# Side-chain changes in a minibinder designed against TsaE

The target is the tRNA threonylcarbamoyladenosine biosynthesis protein TsaE from the Bacteroidota/Chlorobiota group.

Target sequence: MTSLRSHSAEETMRFGNTFALSLKRGDVVAFIGELGSGKTHFISGVCAGLGAHGHISSPTFTIINEYPADGFSVVHIDLYRIVSRADFAELGIGEYFNDRSICLIEWGERIIDYLPDEYVKVKLTYGAEDSERLITIDQVLRESKKASGVVA

Starting binder sequence: LPKGRKMTKKEKKEAIELVGRIFGRNLVLMAMELVEEGEAPDVDAAKRKLERGVDIIFKNNPELKKEYKKKLAKFMKKLRPPLEKLFRERKARQ

The two are predicted to dock like this:
């Protein structure tokens, strides 16, 4: 678990920019945090670090926005408006979990059962000061992957 | 895989790829944390701490140690500019 403390929207975005260097095609990142916690600022930084083109904004209404990058797509998904598991299945979100895409999922805790065996969890919470945000980053590897002998 | 069972060529390749992904991601995350916690005064100090970590983790496997030191050197070249920016911002807050 990696813990970071941000003191501004700009710093949150810069953390996202550096974090992008940890990502490869096929990665799925689940973002957890309340409205206004900085998920979109962090994601904007990630998109810039990945070389995604276009104005990055949360796809709360469209649910899924796809941005081209060099040799892959950055898929920004916002599950805020999705309230049932049947709706998740009908959206076909799992089709984006492939080696041509990097998926950034706001409210990703709502589809934990549908996420791949290996994904990254980014949690943003409010800190003590109004501009402060606490950011934790965890690599999630389900037990079946651990049992494969990848890590001794 | 059962204990003692030899991995197939395909299984070995898949395991190596997964370990490489985890290692690369951990390097980035650990570097960011070293800057933010103040455990390293600059990027070169952070690099040396990460190098010592590779030495410890792979102390009993010199072939993997050599491979992962090469991976670390490559990642640190990519990480230096954004890490230096993070160092500057952290110092500005003090």
């Amino acid at each position: 678990m990696t813990s970071l403390r941000s003191h501004s929207a700009e710093e949150t975005m810069r953390f996202g920019n550096t974090f992008a260097l940890s990502l490869k095609r096929g990665d799925v990142v689940a973002f957890i945090g309340e409205l206004g916690s900085g998920k979109t600022h962090f994601i904007s930084g990630v998109c810039a670090g990945l070389g995604a083109h276009g104005h990055i904004s949360s796809p709360t209404f469209t649910i899924i926005n796809e941005y081209p990058a060099d040799g892959f797509s950055v898929v920004h998904i916002d599950l805020y408006r999705i309230v049932s598991r049947a709706d998740f299945a009908e959206l076909g979100i799992g089709e984006y979990f492939n080696d041509r895409s990097i998926c950034l999922i706001e409210w990703g805790e709502r589809i934990i059962d549908y996420l791949p065996d290996e994904y990254v969890k980014v949690k943003l919470t409010y800190g003590a000061e109004d501009s402060e945000r606490l950011i934790t980053i965890d690599q999630v590897l389900r037990e079946s992957k651990k049992a494969s002998g990848v890590v001794a | 895989l059962p204990k003692g069972r030899k991995m197939t060529k395909k299984e070995k390749k898949e395991a190596i790829e997964l370990v490489g992904r985890i290692f690369g991601r951990n390097l980035v995350l650990m570097a960011m944390e070293l800057v933010e916690e103040g455990e390293a005064p600059d990027v070169d100090a952070a690099k040396r701490k990460l190098e010592r970590g590779v030495d410890i983790i792979f102390k009993n496997n010199p072939e993997l140690k050599k491979e992962y030191k090469k991976k670390l050197a490559k990642f640190m070249k990519k990480l230096r500019p954004p890490l230096e920016k993070l160092f500057r911002e952290r110092k500005a807050r003090q």

All structures here are computed, and every effect on binding is a prediction drawn from the modelled interface, not a measurement.

## Trial 1: p.Glu36Asn + p.Gly53Phe

With p.Glu36Asn + p.Gly53Phe, predicted binding is stronger than for the starting binder, the initial reference. In binder helix 1, Glu36 lies against target Leu4 but brings its negative charge near target Glu11. Asn36 keeps the Leu4 contact, reaches target Arg5 and Phe15, and hydrogen bonds to the Arg5 backbone. Binder Glu89 also ceases to crowd Glu11.

Position 53, in helix 2, makes no lasting target contact with either residue. Replacing a repelled acid with a neutral amide is thus the likelier source of the gain, although the changes are not tested separately. Both enter the reference.

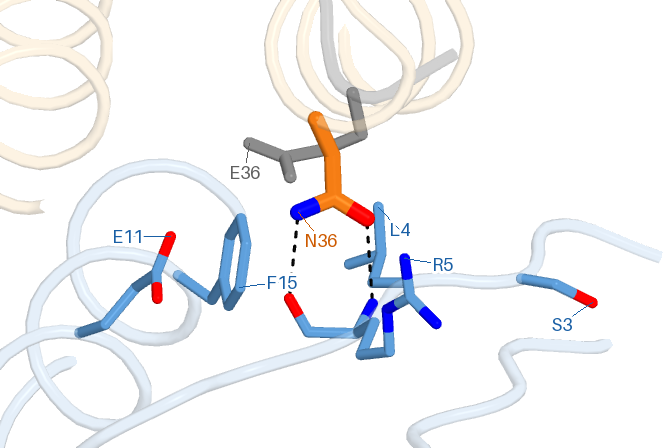
The p.Glu36Asn site, with the old side chain in gray, the new one in orange and target Ser3, Leu4, Arg5, Glu11 and Phe15 in blue. Dashes in these pictures mark polar contacts in a single prediction; the text counts only contacts that most of the models share.

## Trial 2: p.Glu37Gln

Computed binding is essentially unchanged by p.Glu37Gln. Both Glu37 and Gln37, in helix 1, only graze target Ser3, so the charge appears to matter little in this pose. Binder Leu86 loses contact with target Arg14 without evident cost. The reference stays as it is.

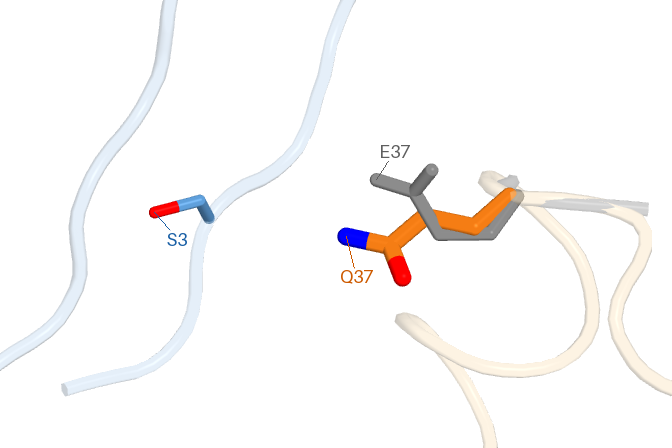
The p.Glu37Gln site beside target Ser3.

## Trial 3: p.Arg21Gln

The change p.Arg21Gln is expected to reduce affinity. Arg21, in helix 1, holds no persistent target contact in the reference, and the variant cannot be placed reliably, so contacts do not explain the loss. In the starting design, however, Arg21 forms a salt bridge with target Glu118, which suggests that a positive charge is useful near this acidic patch. Arg21 is retained.

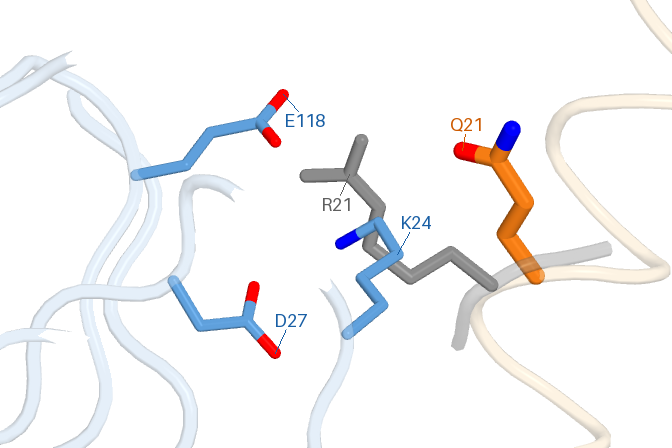
The p.Arg21Gln site with target Lys24, Asp27 and Glu118.

## Trial 4: p.Glu33Trp + p.Pro82Val

Computed binding goes down with p.Glu33Trp + p.Pro82Val. Glu33, in helix 1, rests against target Thr2 and hydrogen bonds to the backbone of target Ser3, whereas the bulky Trp33 only skims Thr2, Ser3 and Leu4. In helix 3, Val82 meets target Thr18 as Pro82 does, but nearby binder Leu86 loses its own contact with Thr18. Binder Ile22 gains one with target Leu141. Either change could be responsible, and neither is kept.

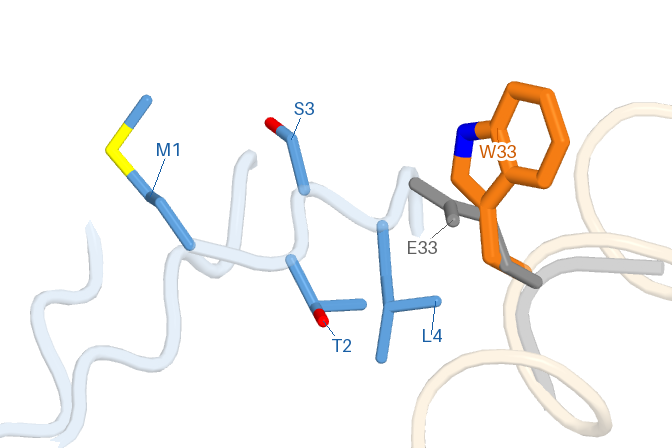
The p.Glu33Trp site with target Met1, Thr2, Ser3 and Leu4.

## Trial 5: p.Leu18Phe + p.Glu33Asp + p.Pro82Val + p.Lys85Arg

For p.Leu18Phe + p.Glu33Asp + p.Pro82Val + p.Lys85Arg, predicted binding is much weaker. No dependable pose emerges, leaving only the old contacts as a guide. The shorter Asp33 may fail to reach the target Ser3 backbone, and Arg85 preserves a positive charge that already sits close to target Arg14. Val82 alters a position facing target Thr18, while Leu18 has no stable contact to lose. The loss cannot be assigned to one change, and the set is discarded.

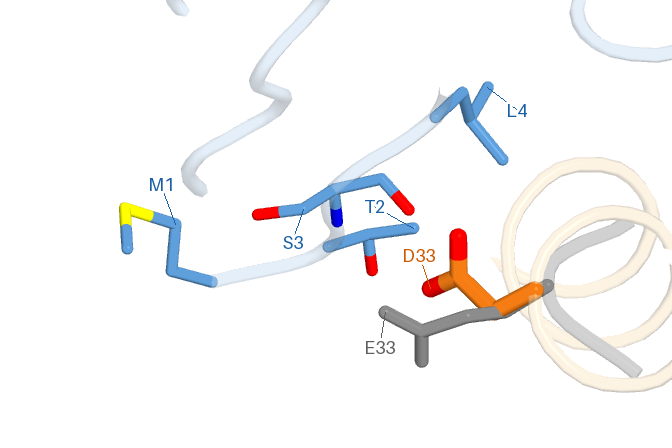
The p.Glu33Asp change laid onto the earlier design's pose, with target Met1, Thr2, Ser3 and Leu4.

## Trial 6: p.Val35Ala

The change p.Val35Ala is predicted to boost binding greatly. Neither residue at this helix 1 position engages the target, so the effect is presumably indirect. Binder Glu37 now lies against target Arg5 and forms a salt bridge with it, and Ile22 gains a backbone hydrogen bond with target Gln139, while Val28 leaves target Thr18.

Alanine is smaller than valine and more favorable in a helix, so it may stabilize helix 1 or let it settle differently against the target. Ala35 joins the reference.

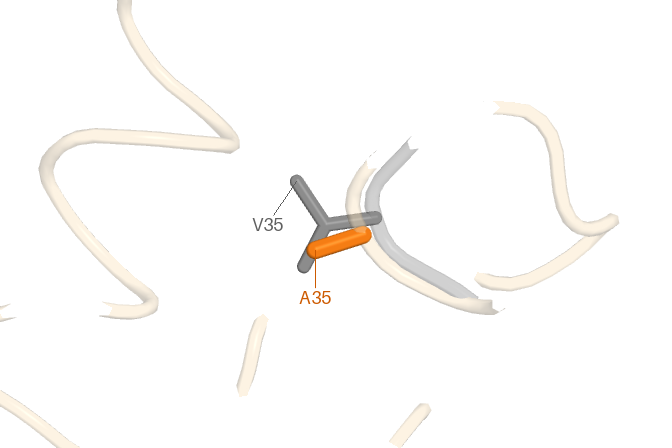
The p.Val35Ala site, with no target residue close enough to be drawn.

## Trial 7: p.Asn61Glu

With p.Asn61Glu, predicted binding stays about level. Position 61 lies in a binder loop and stays clear of the target with either side chain. Elsewhere, binder Val28 regains target Thr18 and Ile22 loses its backbone hydrogen bond with target Gln139, suggesting that these contacts can shift with little consequence. The change is not adopted.

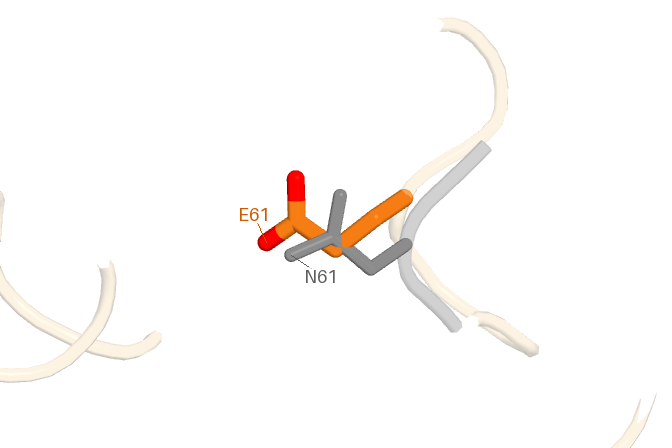
The p.Asn61Glu site, which has no target residue near enough to show.

## Trial 8: p.Ile16Gly + p.Asn26Thr + p.Glu33Thr + p.Glu37Gln

Together, p.Ile16Gly + p.Asn26Thr + p.Glu33Thr + p.Glu37Gln are expected to enhance affinity. All lie in helix 1, where position 16 remains out of contact. Thr26 hydrogen bonds to target Gln139, which Asn26 only brushes in the reference. Thr33 gives up the Glu33 hydrogen bond to the target Ser3 backbone and only lightly meets that strand. Gln37 takes over the bond to Ser3, at the cost of the Glu37 salt bridge with target Arg5.

Neutral polar side chains plausibly suit these exposed hydrogen-bonding groups. No single change can be credited, and p.Glu37Gln alone made no difference on an earlier reference. The whole set is carried forward.

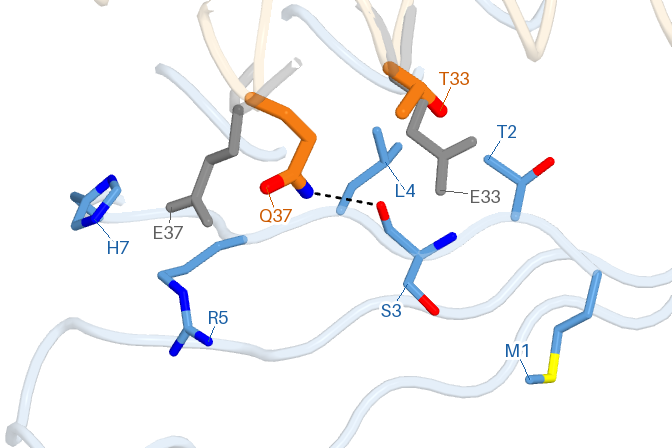
The p.Glu33Thr and p.Glu37Gln sites with target Met1, Thr2, Ser3, Leu4, Arg5 and His7.

## Trial 9: p.Arg25Gln

Predicted binding is weaker with p.Arg25Gln. From helix 1, Arg25 lies along target Ser22, Val120 and Gln139, hydrogen bonds to Gln139 and the Ser22 backbone, and forms salt bridges with Asp27 and Glu118. Gln25 preserves those hydrogen bonds and adds one to Asp27, but loses the salt bridges and the Val120 contact. Binder Leu29 newly touches Gln139. Hydrogen bonding alone apparently cannot replace a long, positively charged side chain here, and Arg25 stays.

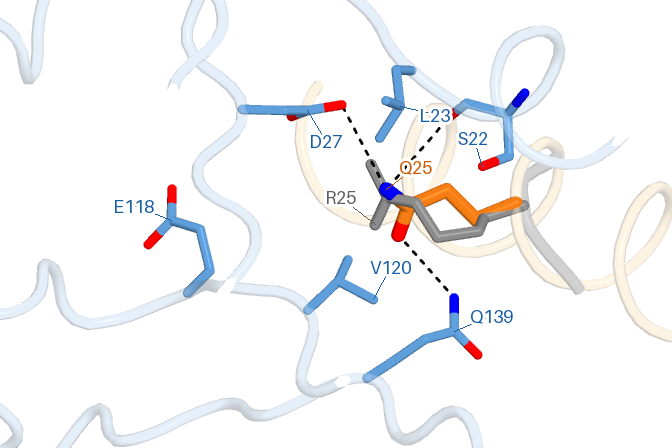
The p.Arg25Gln site with target Ser22, Leu23, Asp27, Glu118, Val120 and Gln139.

## Trial 10: p.Met32Val

The change p.Met32Val is predicted to diminish binding. Met32, in helix 1, fits into a largely hydrophobic patch formed by target Leu4, Phe15, Thr18 and Phe19. The short, branched Val32 no longer reaches Phe19 and probably fills the patch less completely. A salt bridge gained between binder Arg21 and target Asp27 does not make up the difference, so Met32 remains.

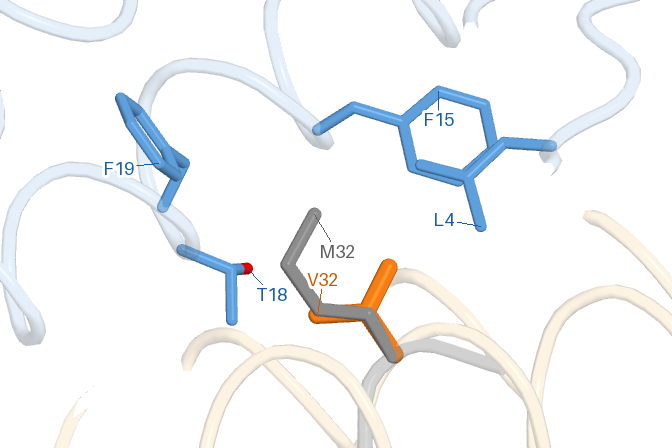
The p.Met32Val site with target Leu4, Phe15, Thr18 and Phe19.

## Trial 11: p.Arg25Lys + p.Leu29Ile

Computed binding holds roughly steady with p.Arg25Lys + p.Leu29Ile. Lys25 still lies along target Ser22, Val120 and Gln139 and pairs with Asp27, though the hydrogen bonds and the Glu118 salt bridge disappear. Ile29 keeps target Ile137 but loses Thr2 and Phe19.

Binder Ile22, Val28 and Asn36 gain contacts with target Leu141, Thr18 and Arg5, respectively, while binder Leu18 and Leu79 release target Leu141 and Leu21. Preserving the charge at 25 and the hydrophobic bulk at 29 may be enough for the interface to adjust. The reference is unchanged.

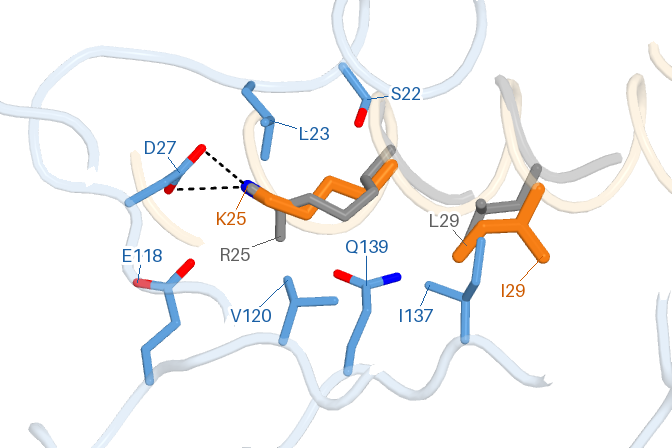
The p.Arg25Lys and p.Leu29Ile sites with target Ser22, Leu23, Asp27, Glu118, Val120, Ile137 and Gln139.

## Trial 12: p.Arg25His + p.Gln37Arg + p.Leu79Val + p.Leu83Ala

Under p.Arg25His + p.Gln37Arg + p.Leu79Val + p.Leu83Ala, computed binding goes down sharply. The variant has no trustworthy pose. Histidine is shorter than arginine and mostly uncharged, so it probably cannot sustain the salt bridges with target Asp27 and Glu118. Arg37 replaces the partner of the target Ser3 backbone and puts a positive charge near target Arg5. In helix 3, the changes shrink Leu79, which contacts target Leu21, and Leu83, which grazes target Thr18. Any of these could contribute, and none is kept.

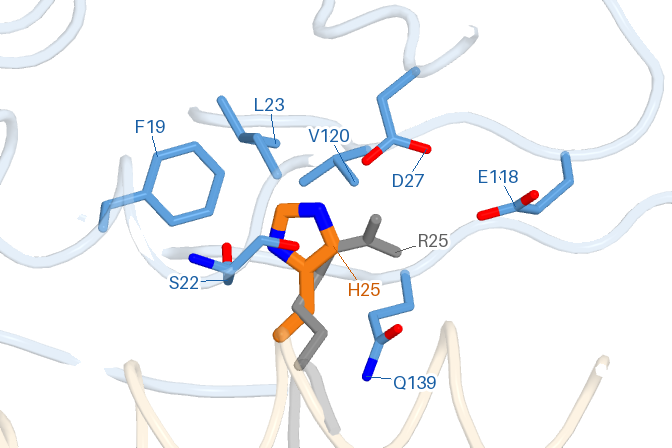
The p.Arg25His change laid onto the earlier design's pose, with target Phe19, Ser22, Leu23, Asp27, Glu118, Val120 and Gln139.

## Trial 13: p.Leu29Ala

The change p.Leu29Ala is expected to reduce affinity. Leu29, in helix 1, spans target Thr2, Phe19 and Ile137, and Ala29 loses Phe19. Binder Arg25 now meets Phe19, Arg21 pairs with target Asp27 and Ile22 touches target Glu118. However, the hydrogen bonds linking binder Ile22 and Thr26 to target Gln139, and Arg25 to the target Ser22 backbone, are lost.

Ile29 also lacks the Phe19 contact and was tolerated alongside Lys25, so reduced hydrophobic bulk is a more likely explanation than that contact alone. Leu29 is retained.

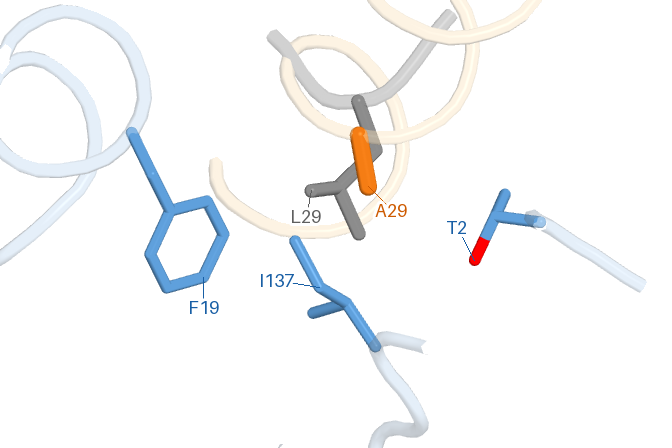
The p.Leu29Ala site with target Thr2, Phe19 and Ile137.

## Trial 14: p.Val28Arg + p.Met32Val + p.Leu79Phe + p.Arg93Glu

With p.Val28Arg + p.Met32Val + p.Leu79Phe + p.Arg93Glu, predicted binding is far weaker, and the binder's placement is uncertain. Val32 is already unfavorable alone. Arg28 and Phe79 may crowd target Ser22 and Leu21, which their smaller predecessors contact. In helix 3, Arg93 lies against target His7, hydrogen bonds to it and forms a salt bridge with target Glu11, an attraction that Glu93 would turn into repulsion. The individual shares are unresolved, and the reference stands.

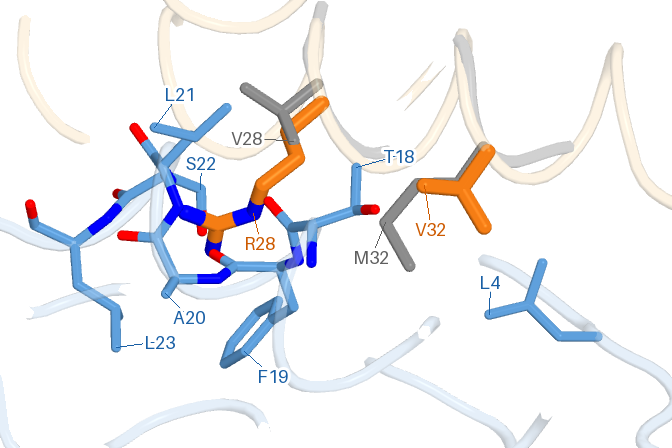
The p.Met32Val and p.Val28Arg changes laid onto the earlier design's pose, with target Leu4, Thr18, Phe19, Ala20, Leu21, Ser22 and Leu23.

## Trial 15: p.Glu89Tyr

Computed binding goes up with p.Glu89Tyr. In the reference, Glu89 of helix 3 forms a salt bridge with target Arg14 but also presses against the similarly charged Glu11. Tyr89 lies across target Glu10, Glu11 and Arg14 and hydrogen bonds to Glu10. A neutral ring with a polar tip probably suits this mixed-charge surface because it covers the side chains without repelling any of them. Tyr89 becomes part of the reference.

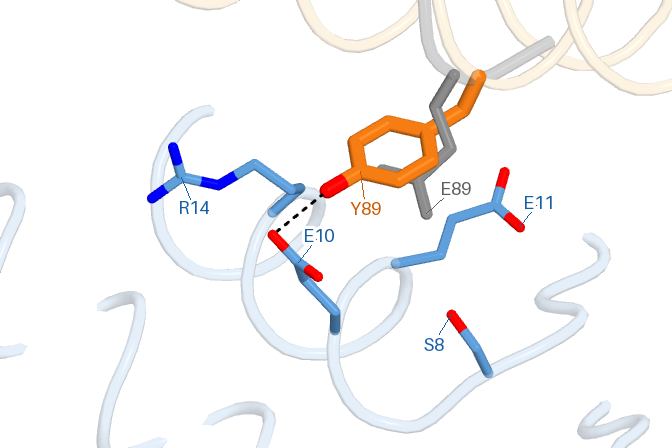
The p.Glu89Tyr site with target Ser8, Glu10, Glu11 and Arg14.

## Trial 16: p.Lys74Ser

The change p.Lys74Ser leaves predicted binding much the same. Although it belongs to helix 3, position 74 makes no sustained target contact as lysine or serine, which is consistent with the neutral result. Lys74 stays.

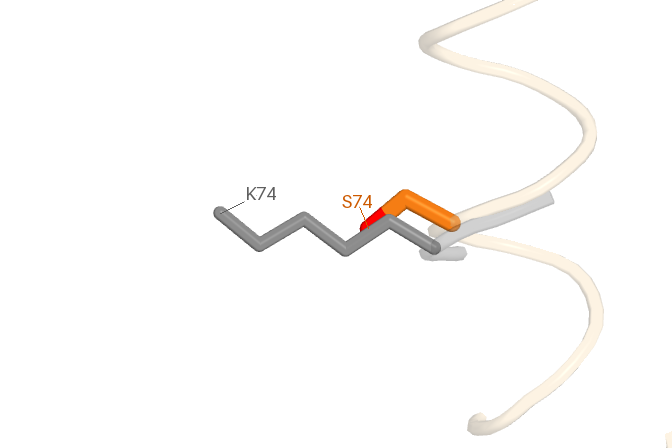
The p.Lys74Ser site, with no target residue within drawing range.

## Trial 17: p.Leu18Phe + p.Leu29Ile + p.Leu79Ile + p.Pro82Thr

The combination p.Leu18Phe + p.Leu29Ile + p.Leu79Ile + p.Pro82Thr is predicted to diminish binding severely. Phe18 keeps the Leu18 contacts with target Glu118 and Leu141, while Ile29 again holds Ile137 but loses Thr2 and Phe19. Ile79 still meets target Leu21, and Thr82 adds Leu21 to the existing Thr18 contact.

Elsewhere in helix 3, binder Phe75 leaves target Leu21, Leu86 leaves Thr18, and Lys85 is no longer near Arg14. In helix 1, Val28 gains target Leu21 and Thr33 gains Thr2. Helix 3 may be seated less well, but these modest shifts do not clearly explain so large a loss. The changes are dropped.

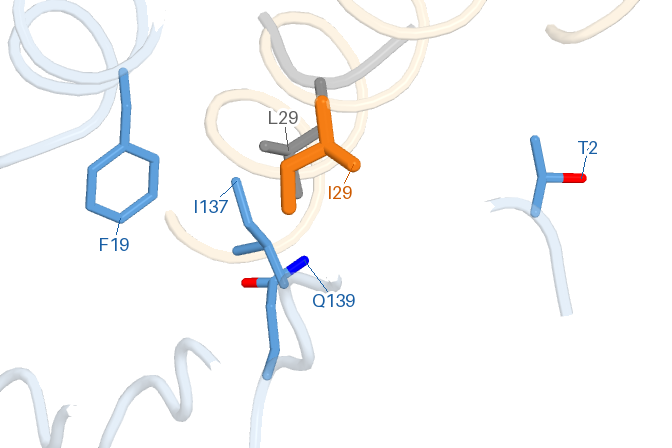
The p.Leu29Ile site with target Thr2, Phe19, Ile137 and Gln139.

## The resulting design

The best design is the reference established in trial 15, carrying p.Ile16Gly + p.Asn26Thr + p.Glu33Thr + p.Val35Ala + p.Glu36Asn + p.Glu37Gln + p.Gly53Phe + p.Glu89Tyr. Its predicted binding is much stronger than that of the starting binder, and its interface is modelled with confidence.

Final binder sequence: LPKGRKMTKKEKKEAGELVGRIFGRTLVLMAMTLANQGEAPDVDAAKRKLERFVDIIFKNNPELKKEYKKKLAKFMKKLRPPLEKLFRYRKARQ

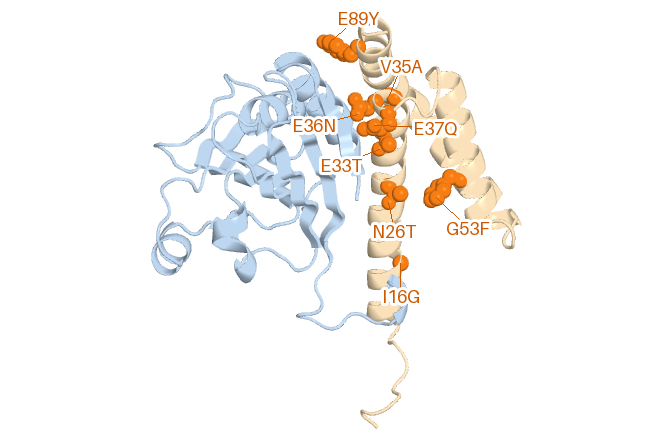
The whole final complex, with the target in pale blue, the binder in pale orange and side chains that differ from the start as orange spheres.

## What the predictions favor against TsaE

In binder helix 1, the predictions favor substantial hydrophobic side chains at Leu29 and Met32, covering target Leu4, Phe15, Phe19 and Ile137. Position 25 calls for a long, positive side chain facing target Asp27 and Glu118, supported by Arg21. Neutral polar residues fit the margins, with Thr26 at target Gln139 and Asn36 and Gln37 at the backbone of target Arg5 and Ser3, although these arrived in combined changes. Alanine is strongly preferred to valine at 35, despite making no direct contact.

In helix 3, the favored arrangement places Phe75, Leu79, Pro82 and Leu86 along target Leu21, Thr18 and Phe15. Tyr89 covers the charged patch at target Glu10, Glu11 and Arg14, and Arg93 pairs with Glu11.

The predictions argue against shrinking binder positions 29 and 32, neutralizing 21 or 25, and placing acidic side chains near target Glu11. Every variant that altered Leu79 or Pro82 also fared worse, though always alongside other changes.